Substitutions in a nanobody designed against MraZ

The target was the transcriptional regulator MraZ from the Bacteroidota/Chlorobiota group: MTFFQGSEEYVLDNKGRVTIPPYMRRALSPEARETFTITRGVRKCIIAYPIDQWEKIQHKLMELNPFNPENDKIITFLTMFCKEVTLDAQNRILIPKDLLTYAKIDTKALIVGKIDHIEIWNPEEFARIYSFDEEEYAQIFEKVLGTNHYNNQESKYEANEPKQV

The starting nanobody, numbered sequentially along the chain like the target, was: EVQLLESGGGLVQPGGSLRLSCAASGRPVIFEFMAWFRQAPGKERELVSEIDKDGDADYADSVKGRFTISRDNSKNTLYLQMNSLKPEDTAVYYCNAEEDTPVRTVAYWGQGTLVTVSS

Predicted complex (target, then binder):
């Protein structure tokens, strides 16, 4: 089962190649053939899905009502900048300059695991966006992952679905 | 269809020299990167040297100063000049090339050529 986790900072080479961490490469399924679809993230980052995981995203996109303007914008944004990149023999991917420019990545990239995909960030932009105060984080954590509290109060069935990080 | 074919391997004494060539055939393409890898018996395949389309080259520490990579984009051919050969250089040498298209990167591998350094 594909599950990307952790983060690691790497320096890009002068041609735009970045290493993918060993533990994230080990999470790839054989069906991915060491190949990612990369594109622009919704925020100023690059998203990288193994091709087998990208197929699942494609199926979801195909189910959207294309006459809904918000759906059309999401489909367009995600698909128009796609490129398939395969790990080279030194376990790097070549990132096109237009994606690096979009993500504001110059020489340093933070590689972040996000369960079914990887995100590639300017480290300073990531820190700016994912800044929480301690109390806010604790409230979000309890709201999303408070399964034990919910189980103690709910003697019936399946209100337990919303417990994801 | 792009195919890579290595040549120039063989048996050589320690201290000798060999020149490997890798010719690309099929449709015309300028590869973003070309490289030589080698695999000795019982060992993992390792990078020997890499060169980009502009001629910028990198070398493994074990071969630096002894090996020289070059490419001729007009002939679509990769070369490896191997001097001062040592028994430790004995391996099957593989040509590798990466094509960078607007929609994907594509890797190509040759079948390999054997280099044996022995008395």
């Amino acid at each position: 089962m594909t599950f990307f986790q952790g983060s690691e900072e790497y320096v890009l080479d002068n041609k735009g190649r970045v290493t993918i961490p060993p533990y994230m490469r080990r999470a790839l399924s054989p069906e991915a053939r060491e190949t990612f679809t990369i594109t622009r993230g919704v925020r100023k980052c690059i998203i990288a899905y193994p091709i087998d995981q990208w197929e699942k995203i494609q199926h979801k996109l195909m189910e959207l009502n294309p006459f809904n303007p918000e759906n059309d914008k999401i489909i367009t944004f995600l698909t128009m900048f796609c490129k398939e990149v395969t790990l080279d023999a030194q376990n790097r991917i070549l990132i096109p300059k237009d994606l690096l420019t979009y993500a504001k990545i110059d020489t340093k990239a933070l590689i972040v695991g996000k369960i079914d995909h990887i995100e590639i960030w300017n480290p300073e932009e990531f820190a700016r966006i994912y800044s929480f105060d301690e109390e806010e984080y604790a409230q979000i954590f309890e709201k999303v992952l408070g399964t034990n509290h919910y189980n103690n109060q709910e003697s019936k069935y399946e209100a337990n679905e919303p417990k994801q990080v | 269809e792009v195919q890579l074919l290595e040549s120039g391997g063989g048996l050589v004494q320690p201290g000798g020299s060999l020149r490997l060539s890798c010719a690309a055939s099929g449709r015309p393409v300028i590869f973003e990167f070309m490289a030589w890898f080698r695999q000795a018996p019982g060992k993992e395949r390792e990078l020997v040297s890499e060169i980009d389309k502009d001629g910028d080259a990198d070398y493994a520490d074990s071969v630096k100063g002894r090996f020289t990579i070059s490419r001729d984009n007009s002939k679509n051919t990769l070369y490896l000049q191997m001097n001062s050969l040592k028994p430790e250089d004995t391996a099957v040498y593989y040509c590798n090339a990466e094509e960078d298209t607007p929609v994907r990167t594509v890797a190509y591998w040759g079948q390999g050529t054997l280099v044996t350094v022995s008395s």

All structures and binding outcomes here were predicted, with each outcome taken from a computed interface score rather than a measurement.

The first variant, E98Q/T105A in CDR3, was far inferior by the score to the starting design, which remained the reference. The binder's Glu98 had sat near the like charge of target Asp88, whereas Gln98 only grazed target Leu94. Thr105 had hydrogen-bonded to the backbone of target Glu84 and Thr86, and Ala105 still paired with both through its main chain while packing on Leu94. Losing the threonine hydroxyl may have been costly, but the contacts offered no clear explanation and the two substitutions were not separated.

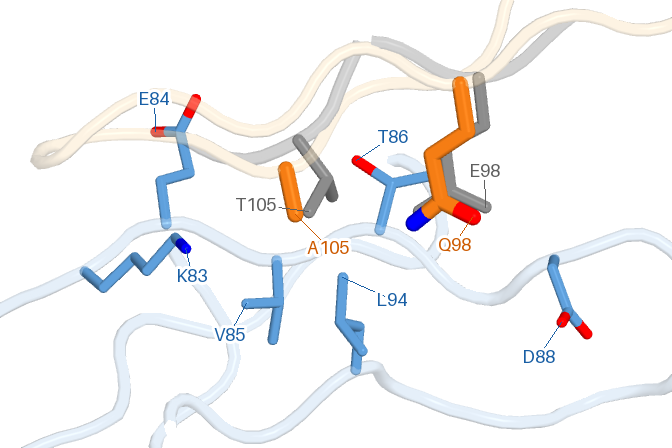
E98Q/T105A near target Glu84, Thr86, Asp88 and Leu94, with old side chains in gray, new ones in orange and target residues in blue. In every panel, a dashed line is a polar contact in that particular model; a bond that most other predictions lack is treated as absent in the text.

P102G/A107I, also in CDR3, was superior by the score and became the reference. Ala107 had made no steady contact, but the longer, branched Ile107 packed against target Thr86 and Asp88. Gly102 skimmed target Lys83 as the proline had, and the binder's Thr101 lost its backbone hydrogen bond to that lysine. The added packing was a plausible source of the gain, although a more flexible loop could also have contributed.

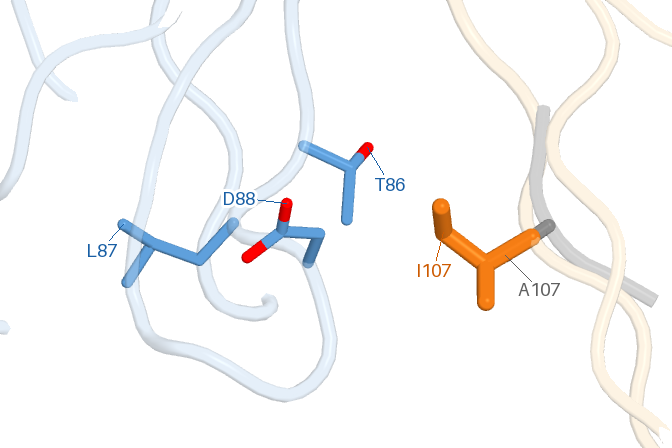
A107I beside target Thr86, Leu87 and Asp88.

G102L proved inferior by the score. Leucine made no more contact with target Lys83 than glycine had, and the binder's Thr101 actually regained its hydrogen bond. The contacts did not account for the decline, but a bulky hydrophobic side chain with little to pack against may have suited this loop poorly.

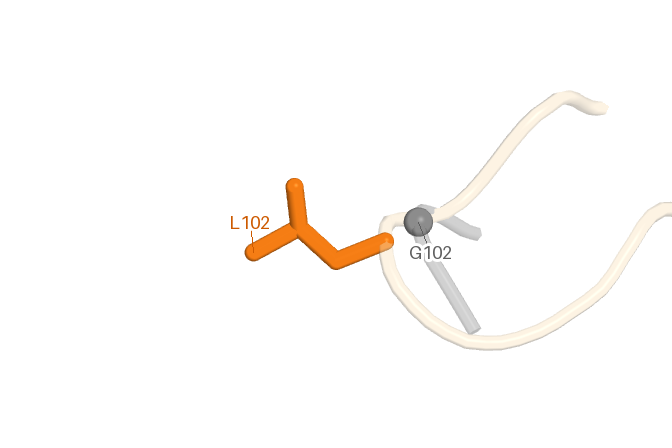
G102L, with no target residue near enough to be drawn.

With G102P/I107N, the design was far inferior by the score. Proline returned to its marginal contact with target Lys83 and the Thr101 hydrogen bond came back, but polar Asn107 gave up the isoleucine's packing on target Thr86 and Asp88. This fitted a preference for a hydrophobic side chain at 107, though the proline could have shared responsibility.

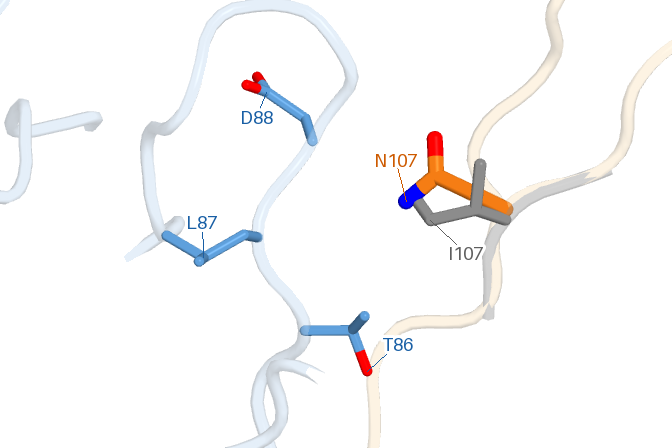
I107N alongside target Thr86, Leu87 and Asp88.

A57T in CDR2 came out superior by the score and was carried forward in the new reference. Neither alanine nor threonine touched the target steadily, so any benefit was presumably indirect. A beta-branched residue might have steadied the stretch carrying the binder's Asp56, but the contacts did not show this.

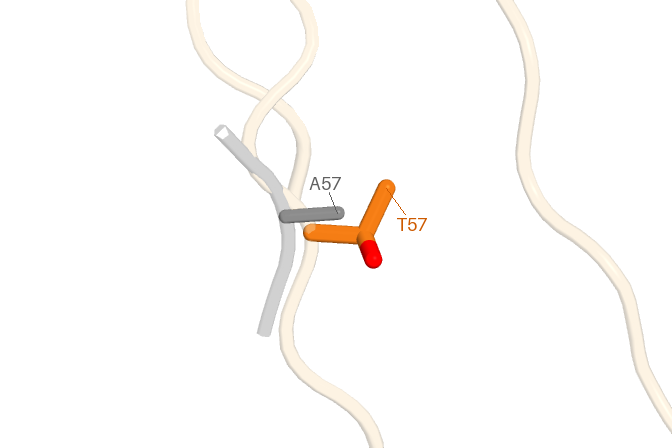
A57T, with no target residue within drawing range.

By the score, F33E in CDR1 was far inferior. Phe33 had packed against target Lys15, Arg17 and Leu94, and with glutamate there the complex could no longer be modelled with confidence. An acid might seem a natural partner for two basic residues, but the site apparently needed a broad nonpolar face against the leucine and the aliphatic stems of the lysine and arginine.

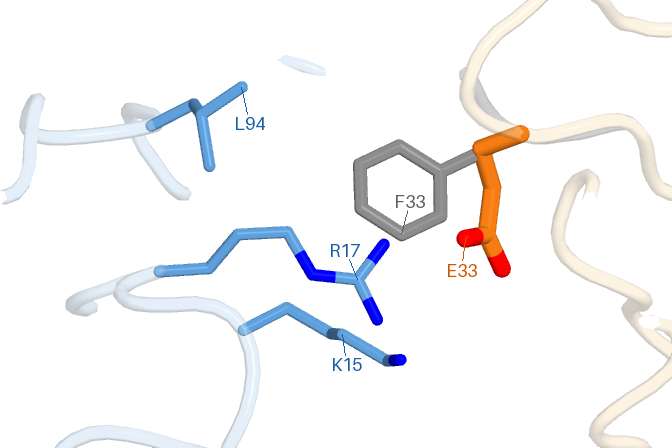
F33E superimposed on the reference pose, with target Lys15, Arg17 and Leu94.

F33D/D100S was far inferior by the score as well, and gave no reliable binding mode. It replaced the ring at 33 with a short acid and removed the CDR3 carboxylate that had formed a salt bridge with target Lys83. Given the F33E result, losing the ring could have been enough, so the importance of Asp100 remained unsettled.

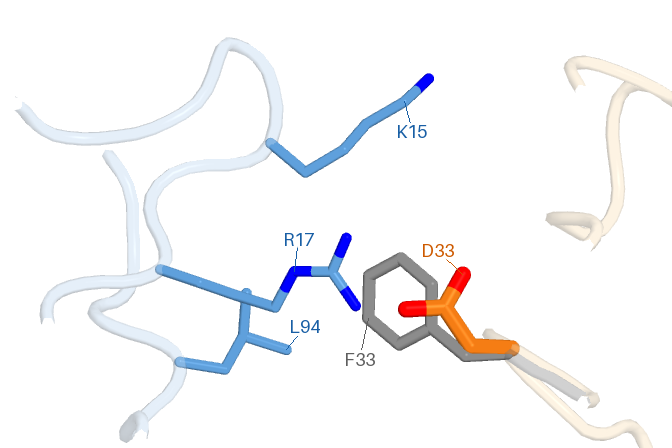
F33D placed on the reference pose, among target Lys15, Arg17 and Leu94.

The CDR2 pair E50D/D56Q gave a design far inferior by the score, with an uncertain placement on the target. Glu50 had formed salt bridges with target Arg17 and Arg92, and Asp56 with target Lys15. Aspartate kept the charge at 50 but was a methylene shorter, while glutamine removed the charge at 56. Either could have weakened the predicted pairing with this basic patch.

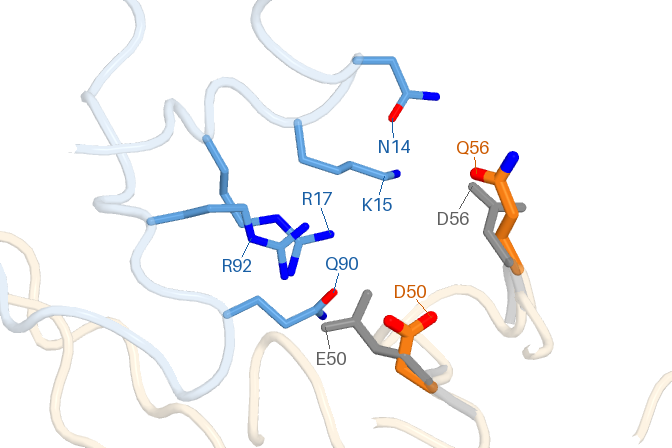
E50D/D56Q overlaid on the reference pose, near target Lys15, Arg17 and Arg92.

For E32W/R104H, the result was far inferior by the score. In the reference, Glu32 of CDR1 had only brushed target Leu94, and Arg104 of CDR3 had lain against target Glu84. No dependable pose emerged for the variant. Tryptophan may have crowded the neighboring Phe33, or the shorter, mostly neutral histidine may have been a poor partner for the glutamate.

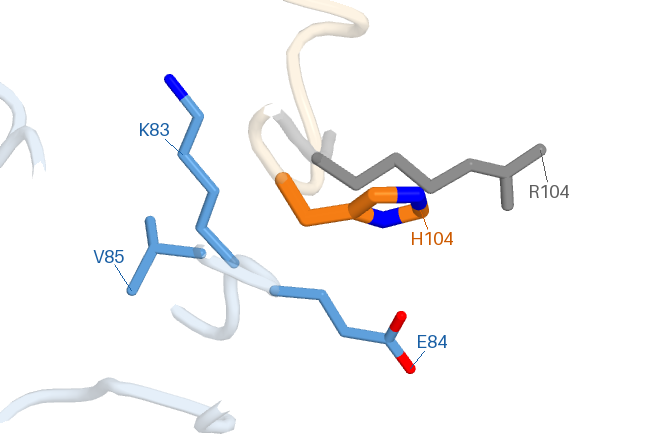
R104H laid onto the reference pose, next to target Lys83, Glu84 and Val85.

F33V/R104W was also far inferior by the score and could not be placed confidently. Valine kept position 33 hydrophobic but was probably too small to span target Lys15, Arg17 and Leu94. Tryptophan put a rigid, neutral ring where the flexible, positive Arg104 had met target Glu84. Their separate effects could not be distinguished.

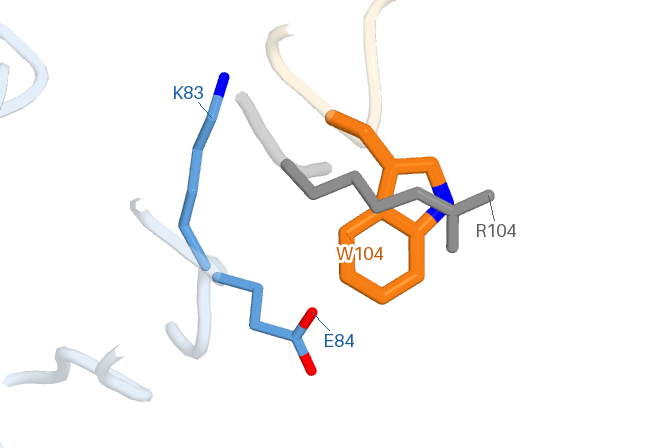
R104W beside target Lys83 and Glu84.

The score rated G102Y/I107M inferior. Tyr102 still only skimmed target Lys83, and Met107 kept the packing on target Asp88 but not on Thr86. Elsewhere in the binder, Asp100 gained packing on Leu94, Thr101 its hydrogen bond to Lys83 and Arg104 a salt bridge with Glu84, while framework residues Phe37 and Leu47 lost contact with target Gln90. Those losses may have outweighed the gains, or tyrosine may have been too bulky at 102, as leucine had seemed to be.

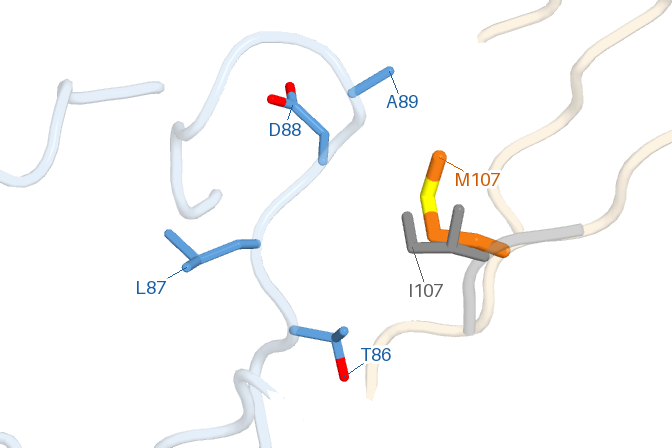
I107M near target Thr86, Leu87, Asp88 and Ala89.

F33W/T105I was far inferior by the score, leaving the binding mode unresolved. In the reference, Thr105 packed on target Val85 and Leu94 besides hydrogen-bonding to the backbone of Glu84 and Thr86. Isoleucine added bulk and removed the hydroxyl at this close approach, while tryptophan enlarged the ring at 33. Either might have overfilled the space around Leu94.

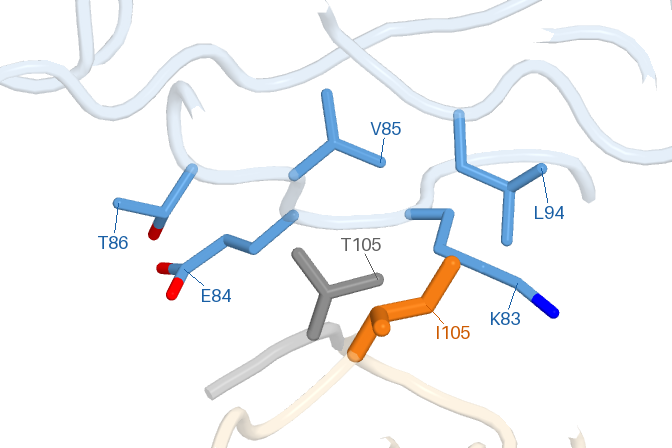
T105I with target Glu84, Val85, Thr86 and Leu94.

D52E in CDR2 turned out far inferior by the score. Asp52 had formed a salt bridge with target Lys15, and lengthening it by a single methylene left no trustworthy pose. Since the charge was unchanged, the position of the carboxylate, or the fit of the short side chain within the loop, probably mattered.

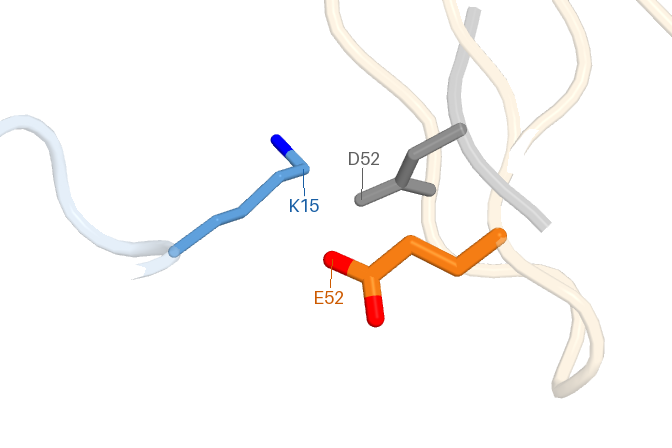
D52E next to target Lys15.

D54E, in the same loop, was about level with the reference by the score and was not retained. Asp54 had made only glancing contact with target Lys15, whereas Glu54 reached it to form a salt bridge, and the binder's Phe37 lost its packing on target Gln90. With Asp52 and Asp56 already serving that lysine, another acid may have had little to add.

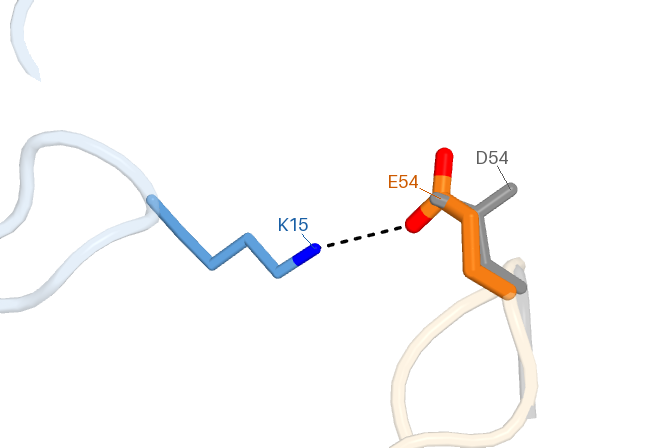
D54E near target Lys15.

E32I/E50D was far inferior by the score, and no confident complex was obtained. Isoleucine replaced an acid that had scarcely touched target Leu94, and aspartate again shortened the side chain bridging target Arg17 and Arg92. Both variants containing Asp50 had now fared badly, suggesting that glutamate's reach was needed, although E50D was never tested alone.

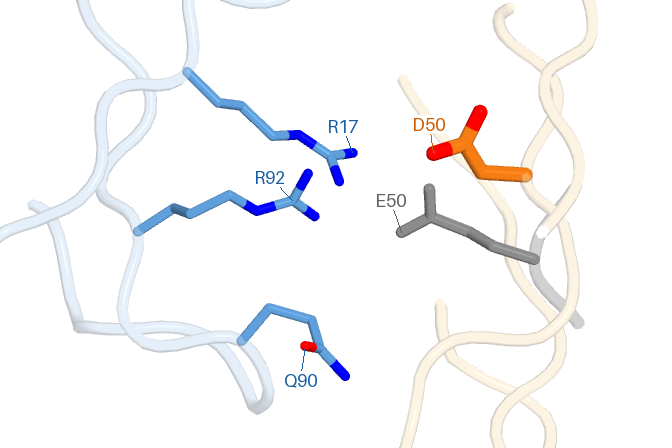
E50D with target Arg17, Gln90 and Arg92.

E98L/G102S in CDR3 was superior by the score and became the reference. Leu98 removed the negative charge near target Asp88 and lightly touched Leu94, while Ser102 stayed marginal to target Lys83. The binder also gained Asp100 packing on Leu94, the Thr101 hydrogen bond to Lys83 and the Arg104 salt bridge with Glu84. Relief of repulsion was a plausible contributor, as was a better-seated loop, but neither substitution could take sole credit. Removing the same charge in E98Q/T105A had not sufficed, and the same added contacts had appeared in the inferior G102Y/I107M.

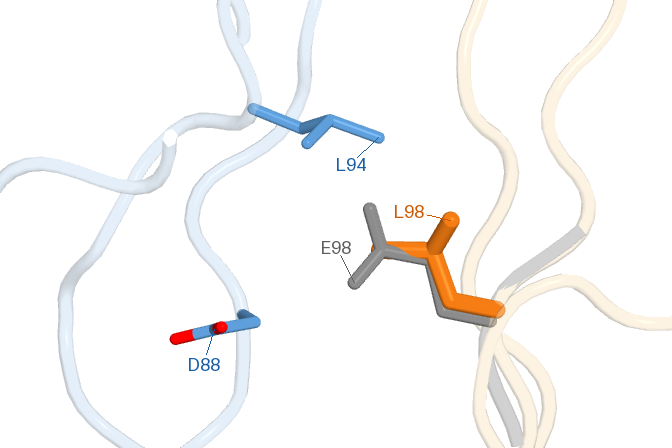
E98L near target Asp88 and Leu94.

This was the best design overall. It carried A57T/E98L/P102S/A107I relative to the start, was far superior to it by the score, and had a confidently predicted interface. Its sequence was: EVQLLESGGGLVQPGGSLRLSCAASGRPVIFEFMAWFRQAPGKERELVSEIDKDGDTDYADSVKGRFTISRDNSKNTLYLQMNSLKPEDTAVYYCNALEDTSVRTVIYWGQGTLVTVSS

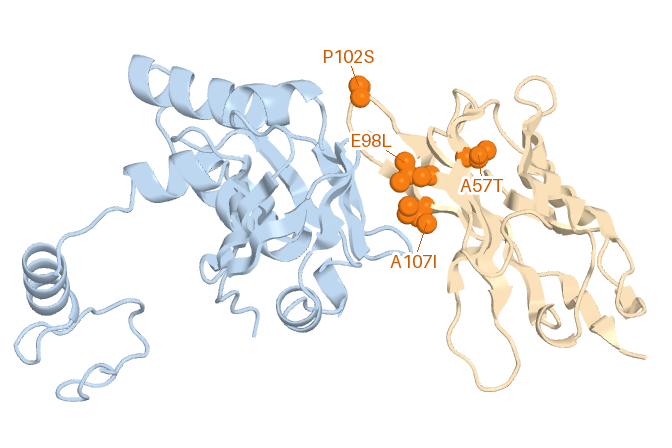
The final complex, with the target in pale blue, the binder in pale orange and side chains differing from the start as orange spheres.

The predictions favored a binder that met the target's basic patch with a ring and precisely placed acids. Phe33 covered target Lys15, Arg17 and Leu94, Glu50 reached both Arg17 and Arg92, and Asp52 and Asp56 paired with Lys15. Along the target's Lys83 to Thr86 strand, they favored keeping CDR3 backbone hydrogen bonds through Thr101, Val103 and Thr105, with Asp100 opposite Lys83 and Arg104 opposite Glu84. Hydrophobic packing completed the interface, with Ile107 on target Thr86 and Asp88, and framework residues Phe37, Leu47 and Trp109 around target Ala89 and Gln90.

The best prediction also had leucine rather than an acid at binder position 98, a small residue at 102 and threonine at 57, while 54 accepted either acid. The clearest things to avoid were an acid at 33, a longer acid at 52 and a bulky residue such as leucine at 102. On the weaker evidence of paired substitutions, the predictions also disfavored other replacements for Phe33, shortening Glu50, a polar residue at 107, and replacing Glu32, Arg104 or Thr105.